# Variants of a minibinder against a Tn5 transposase dimerisation domain protein

The binder covered a mostly helical surface of a Burkholderiaceae protein containing a Tn5 transposase dimerisation domain, where nonpolar side chains lay among charged and polar ones.

Target sequence: MRLGRTSPDLDAHLVFDSDEIRSAYLLTKVRRPAQPKLNEVLGLIASLGGFLGRKSDGEPGAKTIWLGLREVHIAAKTLRLLRDDDKCV

Starting minibinder, 89 residues: DPIFFSIEQLKPGSIRFRITYREDVSSAEALALADFIEDFFDRIVSKQKHRIERTGVFDFERLAAIFRLMGADDVEVSSEERFVRFRLN

Backbone model:
């Protein structure tokens, strides 16, 4: 397999933290894999932003991704708050 | 309506960047998107802060590749002039 200096199999953690990745999978009800890939997470985020269930399109628009990022950001903050609350046990 | 972004490193080796944008229409959604892109970019820089400060090198080609994966169009990059520019629809 020939790989250039950019790879389509980029790790999602290059861009997103763990809470954001978890949120993307939780909100779309897709089972999270052991090593989430960046293109997969971006596809989930795009589906949240307006292309509900359109992963088969393969090319999400930028507007739908930034709309989905807003939803994921809110959910990730919620997960963080809940986790911090549990740590007070 | 499309929003045009320009991300420029203020000086060589700096972790400080200037993000400017222009939109054909002013709206609360456009401003929220710009804020989101600023936060998203700050996260990318934060993950590389130690390397940027130590080596003076920021990988503008990688940044351009990330924005292409997000669906950005007309991506323009120059490591010599230290910028990435793109359009989000």
């Amino acid at each position: 397999m020939r790989l250039g200096r950019t790879s389509p199999d980029l790790d999602a953690h290059l861009v997103f933290d763990s809470d954001e990745i978890r949120s993307a999978y939780l909100l779309t009800k897709v089972r999270r894999p052991a090593q989430p890939k960046l293109n997969e997470v971006l596809g989930l985020i795009a589906s949240l932003g307006g292309f509900l269930g359109r992963k088969s399109d393969g090319e999400p628009g930028a507007k739908t991704i930034w709309l989905g990022l807003r939803e994921v950001h809110i959910a990730a903050k919620t997960l963080r708050l809940l986790r911090d609350d549990d740590k007070c046990v | 309506d499309p929003i045009f972004f320009s991300i420029e490193q203020l000086k060589p080796g700096s972790i400080r960047f200037r993000i400017t944008y222009r939109e054909d229409v002013s709206s609360a959604e456009a401003l929220a998107l710009a804020d989101f892109i600023e936060d998203f970019f700050d996260r990318i820089v934060s993950k590389q802060k130690h390397r940027i400060e130590r080596t003076g090198v920021f990988d503008f080609e990688r940044l351009a590749a990330i924005f292409r994966l997000m669906g950005a169009d007309d991506v323009e990059v120059s490591s010599e002039e230290r910028f990435v520019r793109f359009r989000l629809n």

Every structure and binding outcome here was computed, and none was measured. Each mutant was compared with its parent, the best design up to that point, and its changes were kept only where stated. Residues belong to the binder unless assigned to the target.

1. The first mutant had isoleucine in place of Arg43, a helix 1 residue salt-bridged to target Glu20, and tyrosine in place of Gly71, a loop residue without steady target contact. Predicted affinity was lower, and the binder could not be placed reliably. Losing the salt bridge may have contributed, as may restricting a flexible loop.

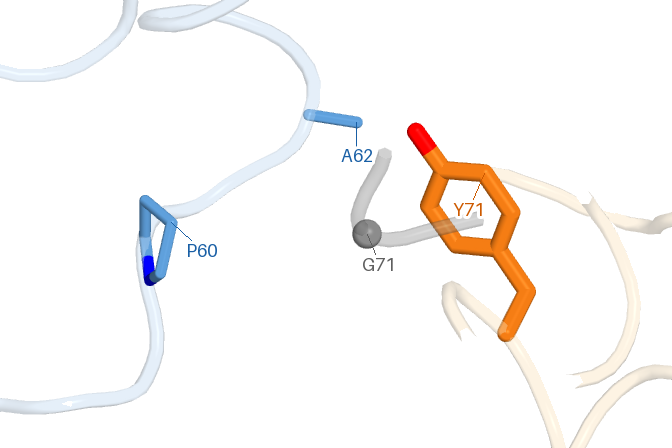
Tyrosine in place of Gly71 near target Pro60 and Ala62, with the old residue gray, the new orange and the target blue. Here and below, any dashes link polar atoms that lie close in one sampled model; the text goes by what most predictions agree on, which may be fewer bonds.

2. Helix 1 received valine in place of Glu29, which grazed target Trp66, and phenylalanine in place of Leu33, which had no consistent partner. The result was a predicted loss, with no dependable docking. Such sparse contacts did not explain it.

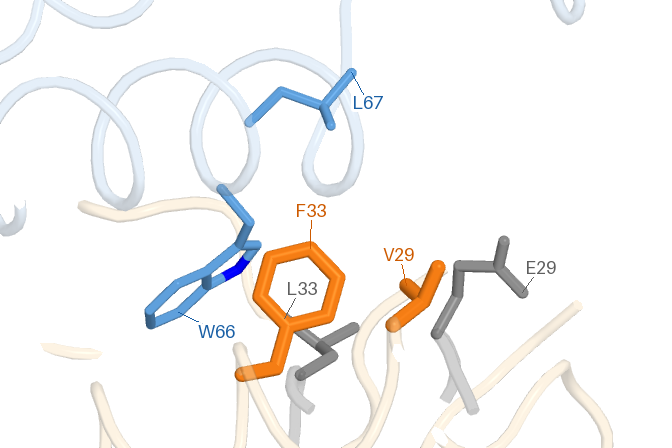
Valine at 29 and phenylalanine at 33, with target Trp66 and Leu67.

3. Serine in place of Arg62, which brushed target Leu14 from helix 2, accompanied valine in place of Leu88, which rested on target Ala62 from strand 4. Predicted affinity was essentially unchanged, and the parent stayed. Ser62 grazed target Leu10, Val88 scarcely reached target Ala62, and Phe40 picked up target Leu69, perhaps offsetting the lighter contact at 88.

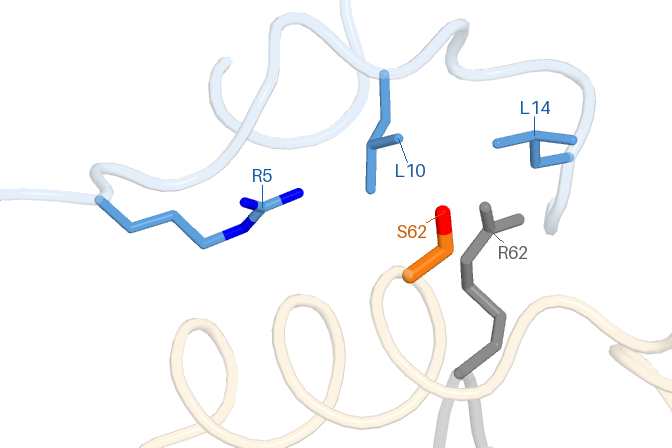
Serine in place of Arg62, with target Arg5, Leu10 and Leu14.

4. Tyrosine went in place of Arg43, the partner of target Glu20, and methionine in place of Ile66, which met target Val15 from helix 2. This was a poorer predicted binder, its position uncertain. Tyrosine lacks the charge for a salt bridge, although either change could have been responsible.

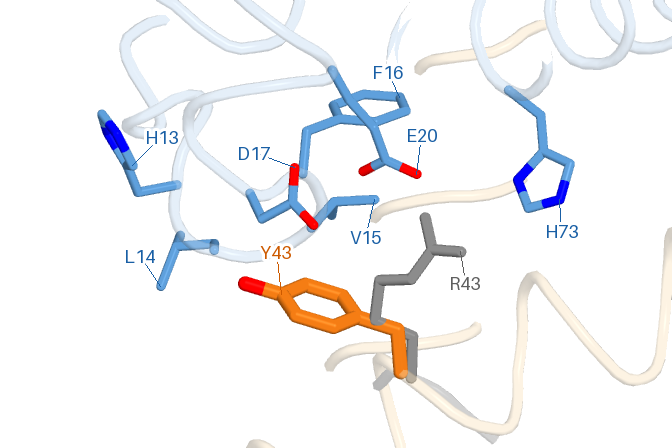
Tyrosine in place of Arg43, with target residues including Val15, Glu20 and His73.

5. This mutant carried aspartate in place of Leu33, which lacked steady contact, and glutamate in place of the terminal Asn89, which just reached target Lys63. The predicted effect was negative, and no convincing complex emerged. Aspartate suits helices poorly and may have unsettled helix 1.

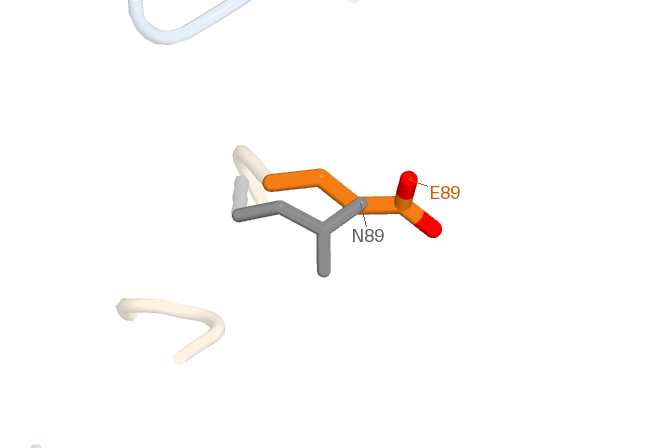
Glutamate in place of Asn89, with no target residue near enough to draw.

6. Alanine in place of Arg43, which paired with target Glu20, came with tyrosine in place of Leu88, which lay against target Ala62. The modelled interaction got weaker, leaving the docking unresolved. The missing charge was again a plausible cause, inseparable here from the added bulk at 88.

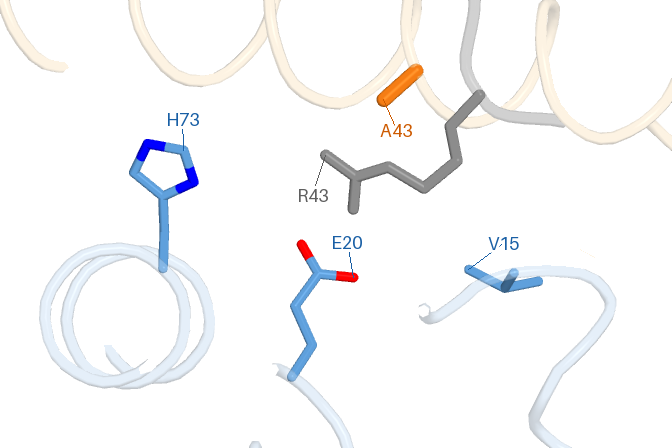
Alanine in place of Arg43, with target Val15, Glu20 and His73.

7. Helix 1 took isoleucine in place of Leu33, still without a steady partner, and arginine in place of Phe40, which covered target Val15. A predicted loss followed, with no reliable placement. A charge may have been unwelcome where a ring had met a nonpolar surface.

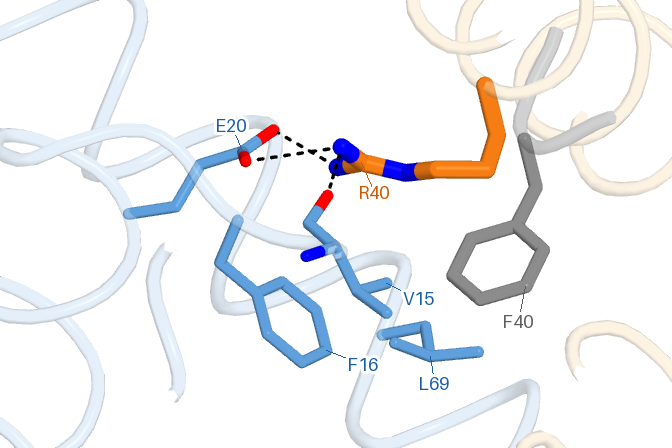
Arginine in place of Phe40, with target Val15, Phe16, Glu20 and Leu69.

8. Lysine in place of Leu33 and glutamate in place of the loop residue Ala72 altered two sites that made no lasting target contact. Predicted affinity was lower and the complex poorly defined. Both changes put charge at nonpolar positions, but the contacts offered no explanation.

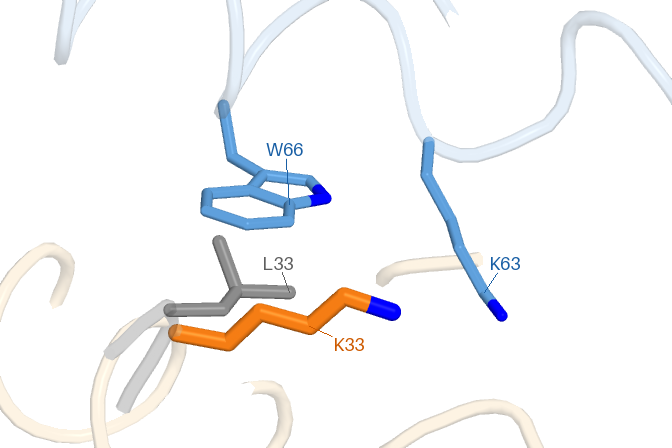
Lysine in place of Leu33, with target Lys63 and Trp66.

9. Phenylalanine went in place of Leu69, which pressed on target Leu38 and Leu42 from helix 2, and leucine in place of Ala72, which had no steady contact. The predicted effect was negative, with no trustworthy bound arrangement. Either larger side chain might have crowded its surroundings.

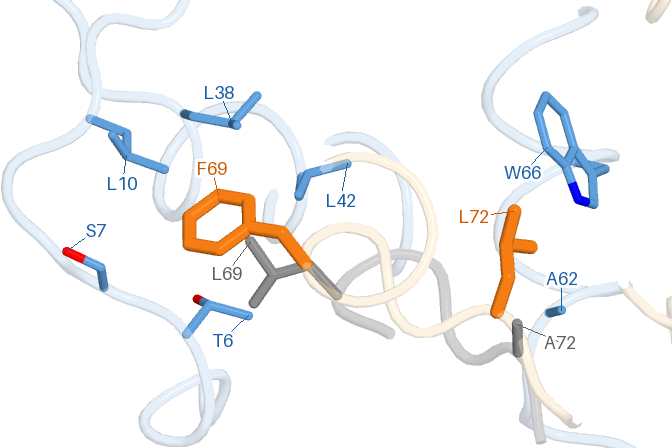
Phenylalanine at 69 and leucine at 72, with target residues including Leu38, Leu42 and Trp66.

10. Methionine in place of Glu29, which skimmed target Trp66, was paired with phenylalanine in place of Leu33, which held no steady contact. The mutant was a poorer predicted binder and did not dock convincingly. Phe33 was shared with mutant 2, making it a suspect, though it was never tested alone.

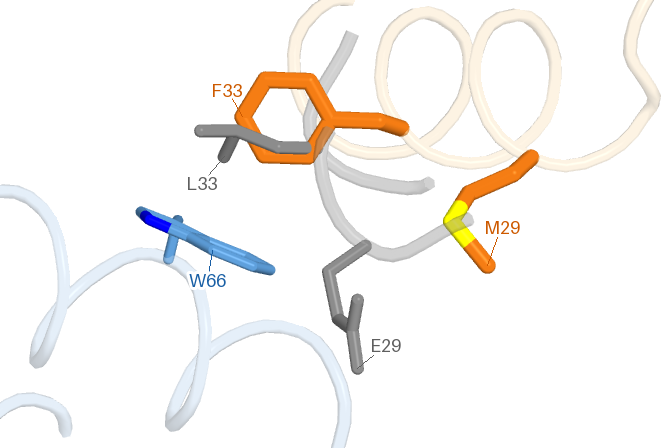
Methionine at 29 and phenylalanine at 33, with target Trp66.

11. Tryptophan in place of Phe36, which lay on target Leu69 from helix 1, came with glutamate in place of Arg62, which brushed target Leu14. This gave a predicted gain and became the parent. Trp36 reached target Trp66 as well as Leu69, while Glu62 and Ile66 both settled against target Leu14. Broader packing by both helices probably helped.

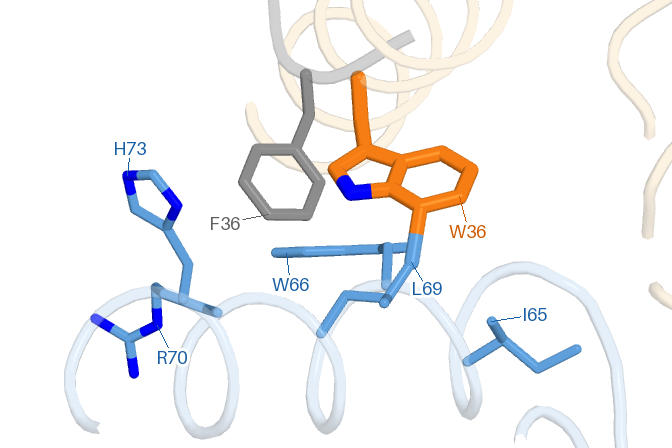
Tryptophan in place of Phe36, with target residues including Ile65, Trp66 and Leu69.

12. Leucine went in place of Lys47, which lay along target Val15 and Phe16 from helix 1, and lysine in place of Glu62, which contacted target Leu14. Predicted affinity was far lower, and no placement was dependable. Removing one charge and reversing another may have spoiled the electrostatic match.

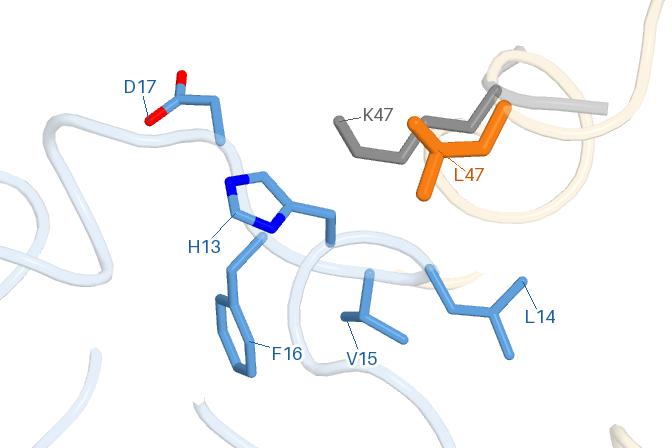
Leucine in place of Lys47, with target His13 through Asp17.

13. Alanine in place of Phe40, which covered target Val15, accompanied valine in place of Met70, which reached target Leu42 and Ile65 from helix 2. The modelled interaction got weaker, with the binding geometry uncertain. The shorter side chains probably left gaps in the nonpolar interface.

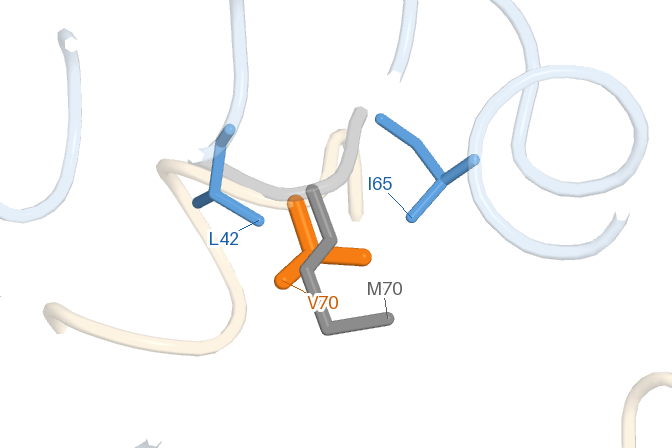
Valine in place of Met70, with target Leu42 and Ile65.

14. Aspartate went in place of Glu29, salt-bridged in this parent to target Lys63, and methionine in place of Phe40, which sat on target Val15. The predicted gain was large, and both changes were kept. Asp29 only grazed target Lys63, while Met40 lay against target Leu69. Trp36 added target Ile65, and Lys47 gained a hydrogen bond to the backbone of target Phe16 and a salt bridge to target Asp17. Flexible methionine may have let helix 1 seat better, although neither change was isolated.

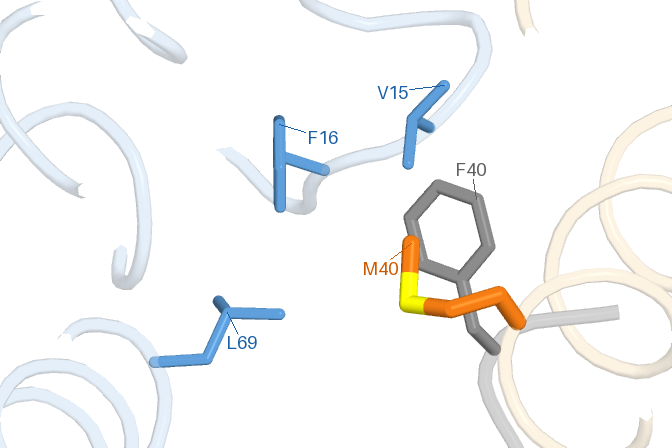
Methionine in place of Phe40, with target Val15, Phe16 and Leu69.

15. Arginine in place of Met40, which touched target Leu69, came with histidine in place of Lys47, which engaged target His13 through Asp17. The predicted effect was strongly negative. The binder shifted, with Arg40 meeting target Val15 and Glu20, His47 meeting target His13 and Leu14, and Arg43 pairing with target Asp17. Meanwhile Ala32, Trp36 and Glu62 lost their packing against target Trp66, Ile65 and Leu14, respectively. New salt bridges apparently could not compensate for the disturbed fit.

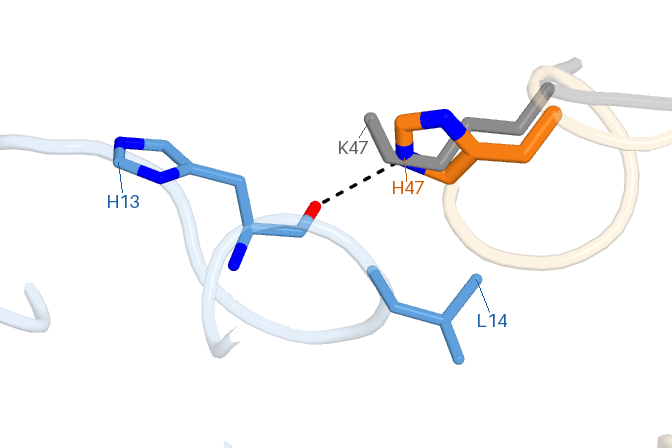
Histidine in place of Lys47, with target His13 and Leu14.

16. Phenylalanine went in place of Trp36, which spanned target Ile65, Trp66 and Leu69, and arginine in place of Asp73, a loop residue without steady contact. Predicted affinity was higher, making this the parent. Phe36 lay against target Ala62, Ile65 and Trp66, and Met70 added target Val15, although Lys47 lost its backbone hydrogen bond. The smaller ring may have fitted better alongside Met40. Arg73 found no steady partner, but could have acted indirectly.

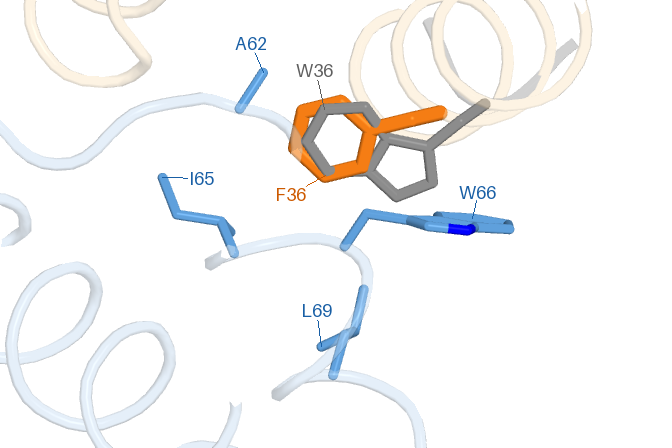
Phenylalanine in place of Trp36, with target Ala62, Ile65, Trp66 and Leu69.

17. Valine in place of Arg43 was combined with isoleucine in place of Met70. The arginine had bonded to target Glu20, His73 and the Val15 backbone, and the methionine had touched target Val15, Leu42 and Ile65. The mutant was a much poorer predicted binder, with no reliable docking. Valine cannot make those polar bonds, and branched isoleucine may have lacked methionine's reach.

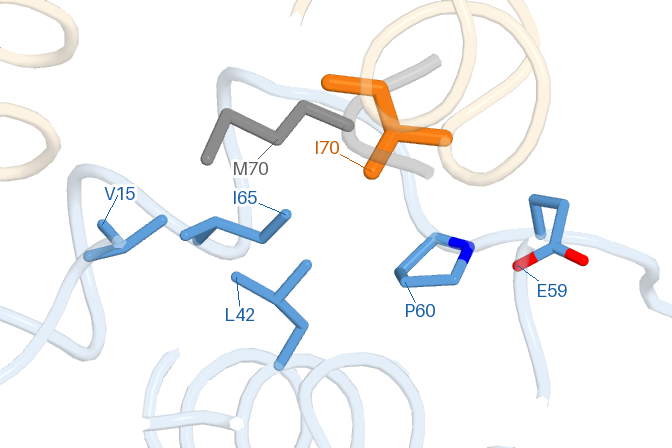
Isoleucine in place of Met70, with target residues including Val15, Leu42 and Ile65.

18. Arginine went in place of Lys47, which ran along target His13 through Phe16 and paired with target Asp17, and phenylalanine in place of Leu88, which rested on target Ala62. The modelled interaction got much weaker. Phe88 kept that contact, while Arg47 hydrogen-bonded to the backbone of target His13 and touched target Leu14, without the salt bridge. This suggested that charge alone was insufficient at 47, though Phe88 may have contributed.

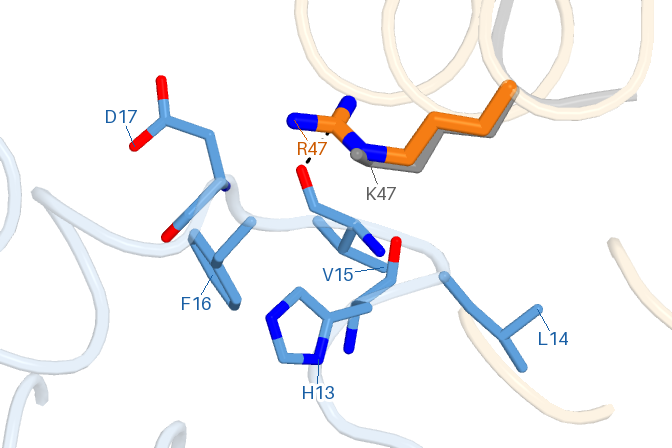
Arginine in place of Lys47, with target His13 through Asp17.

The best design overall was mutant 16, a far better predicted binder than the start. It carried Asp29, Met40, Glu62 and Arg73, with position 36 back at phenylalanine, and its interface was modelled with confidence.

Final sequence: DPIFFSIEQLKPGSIRFRITYREDVSSADALALADFIEDMFDRIVSKQKHRIERTGVFDFEELAAIFRLMGARDVEVSSEERFVRFRLN

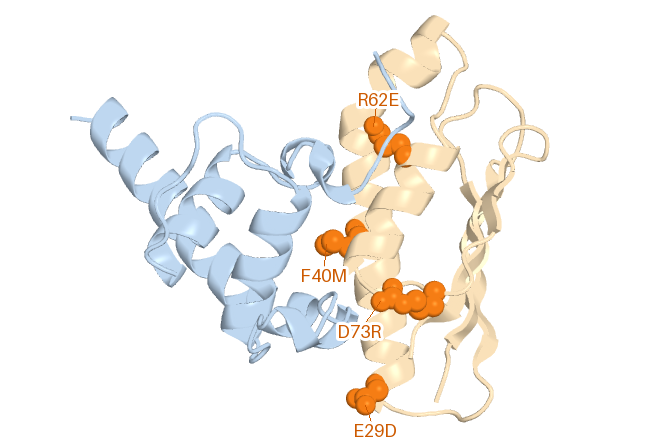
The final complex, with the target pale blue, the binder pale orange and side chains differing from the start as orange spheres.

The predictions favored a nonpolar core supplied mainly by two binder helices. An aromatic ring at 36 covered target Ile65 and Trp66, while Ile66, Leu69 and Met70 together covered target Leu14, Val15, Leu38 and Leu42. Leucines at 33 and 88 met target Ala62, and flexible methionine at 40 accompanied the largest predicted gain.

Around that core, they favored Arg43 facing target Glu20 and Lys47 facing target Asp17, with acidic residues at 29 and 62 opposite target Lys63 and Arg5. They argued against replacing Arg43, Lys47 or Leu33, putting arginine or alanine at 40, enlarging Leu69, or using a branched side chain at 70. Because the changes came in pairs, each preference remained an inference, best supported where different substitutions at one position all accompanied predicted losses.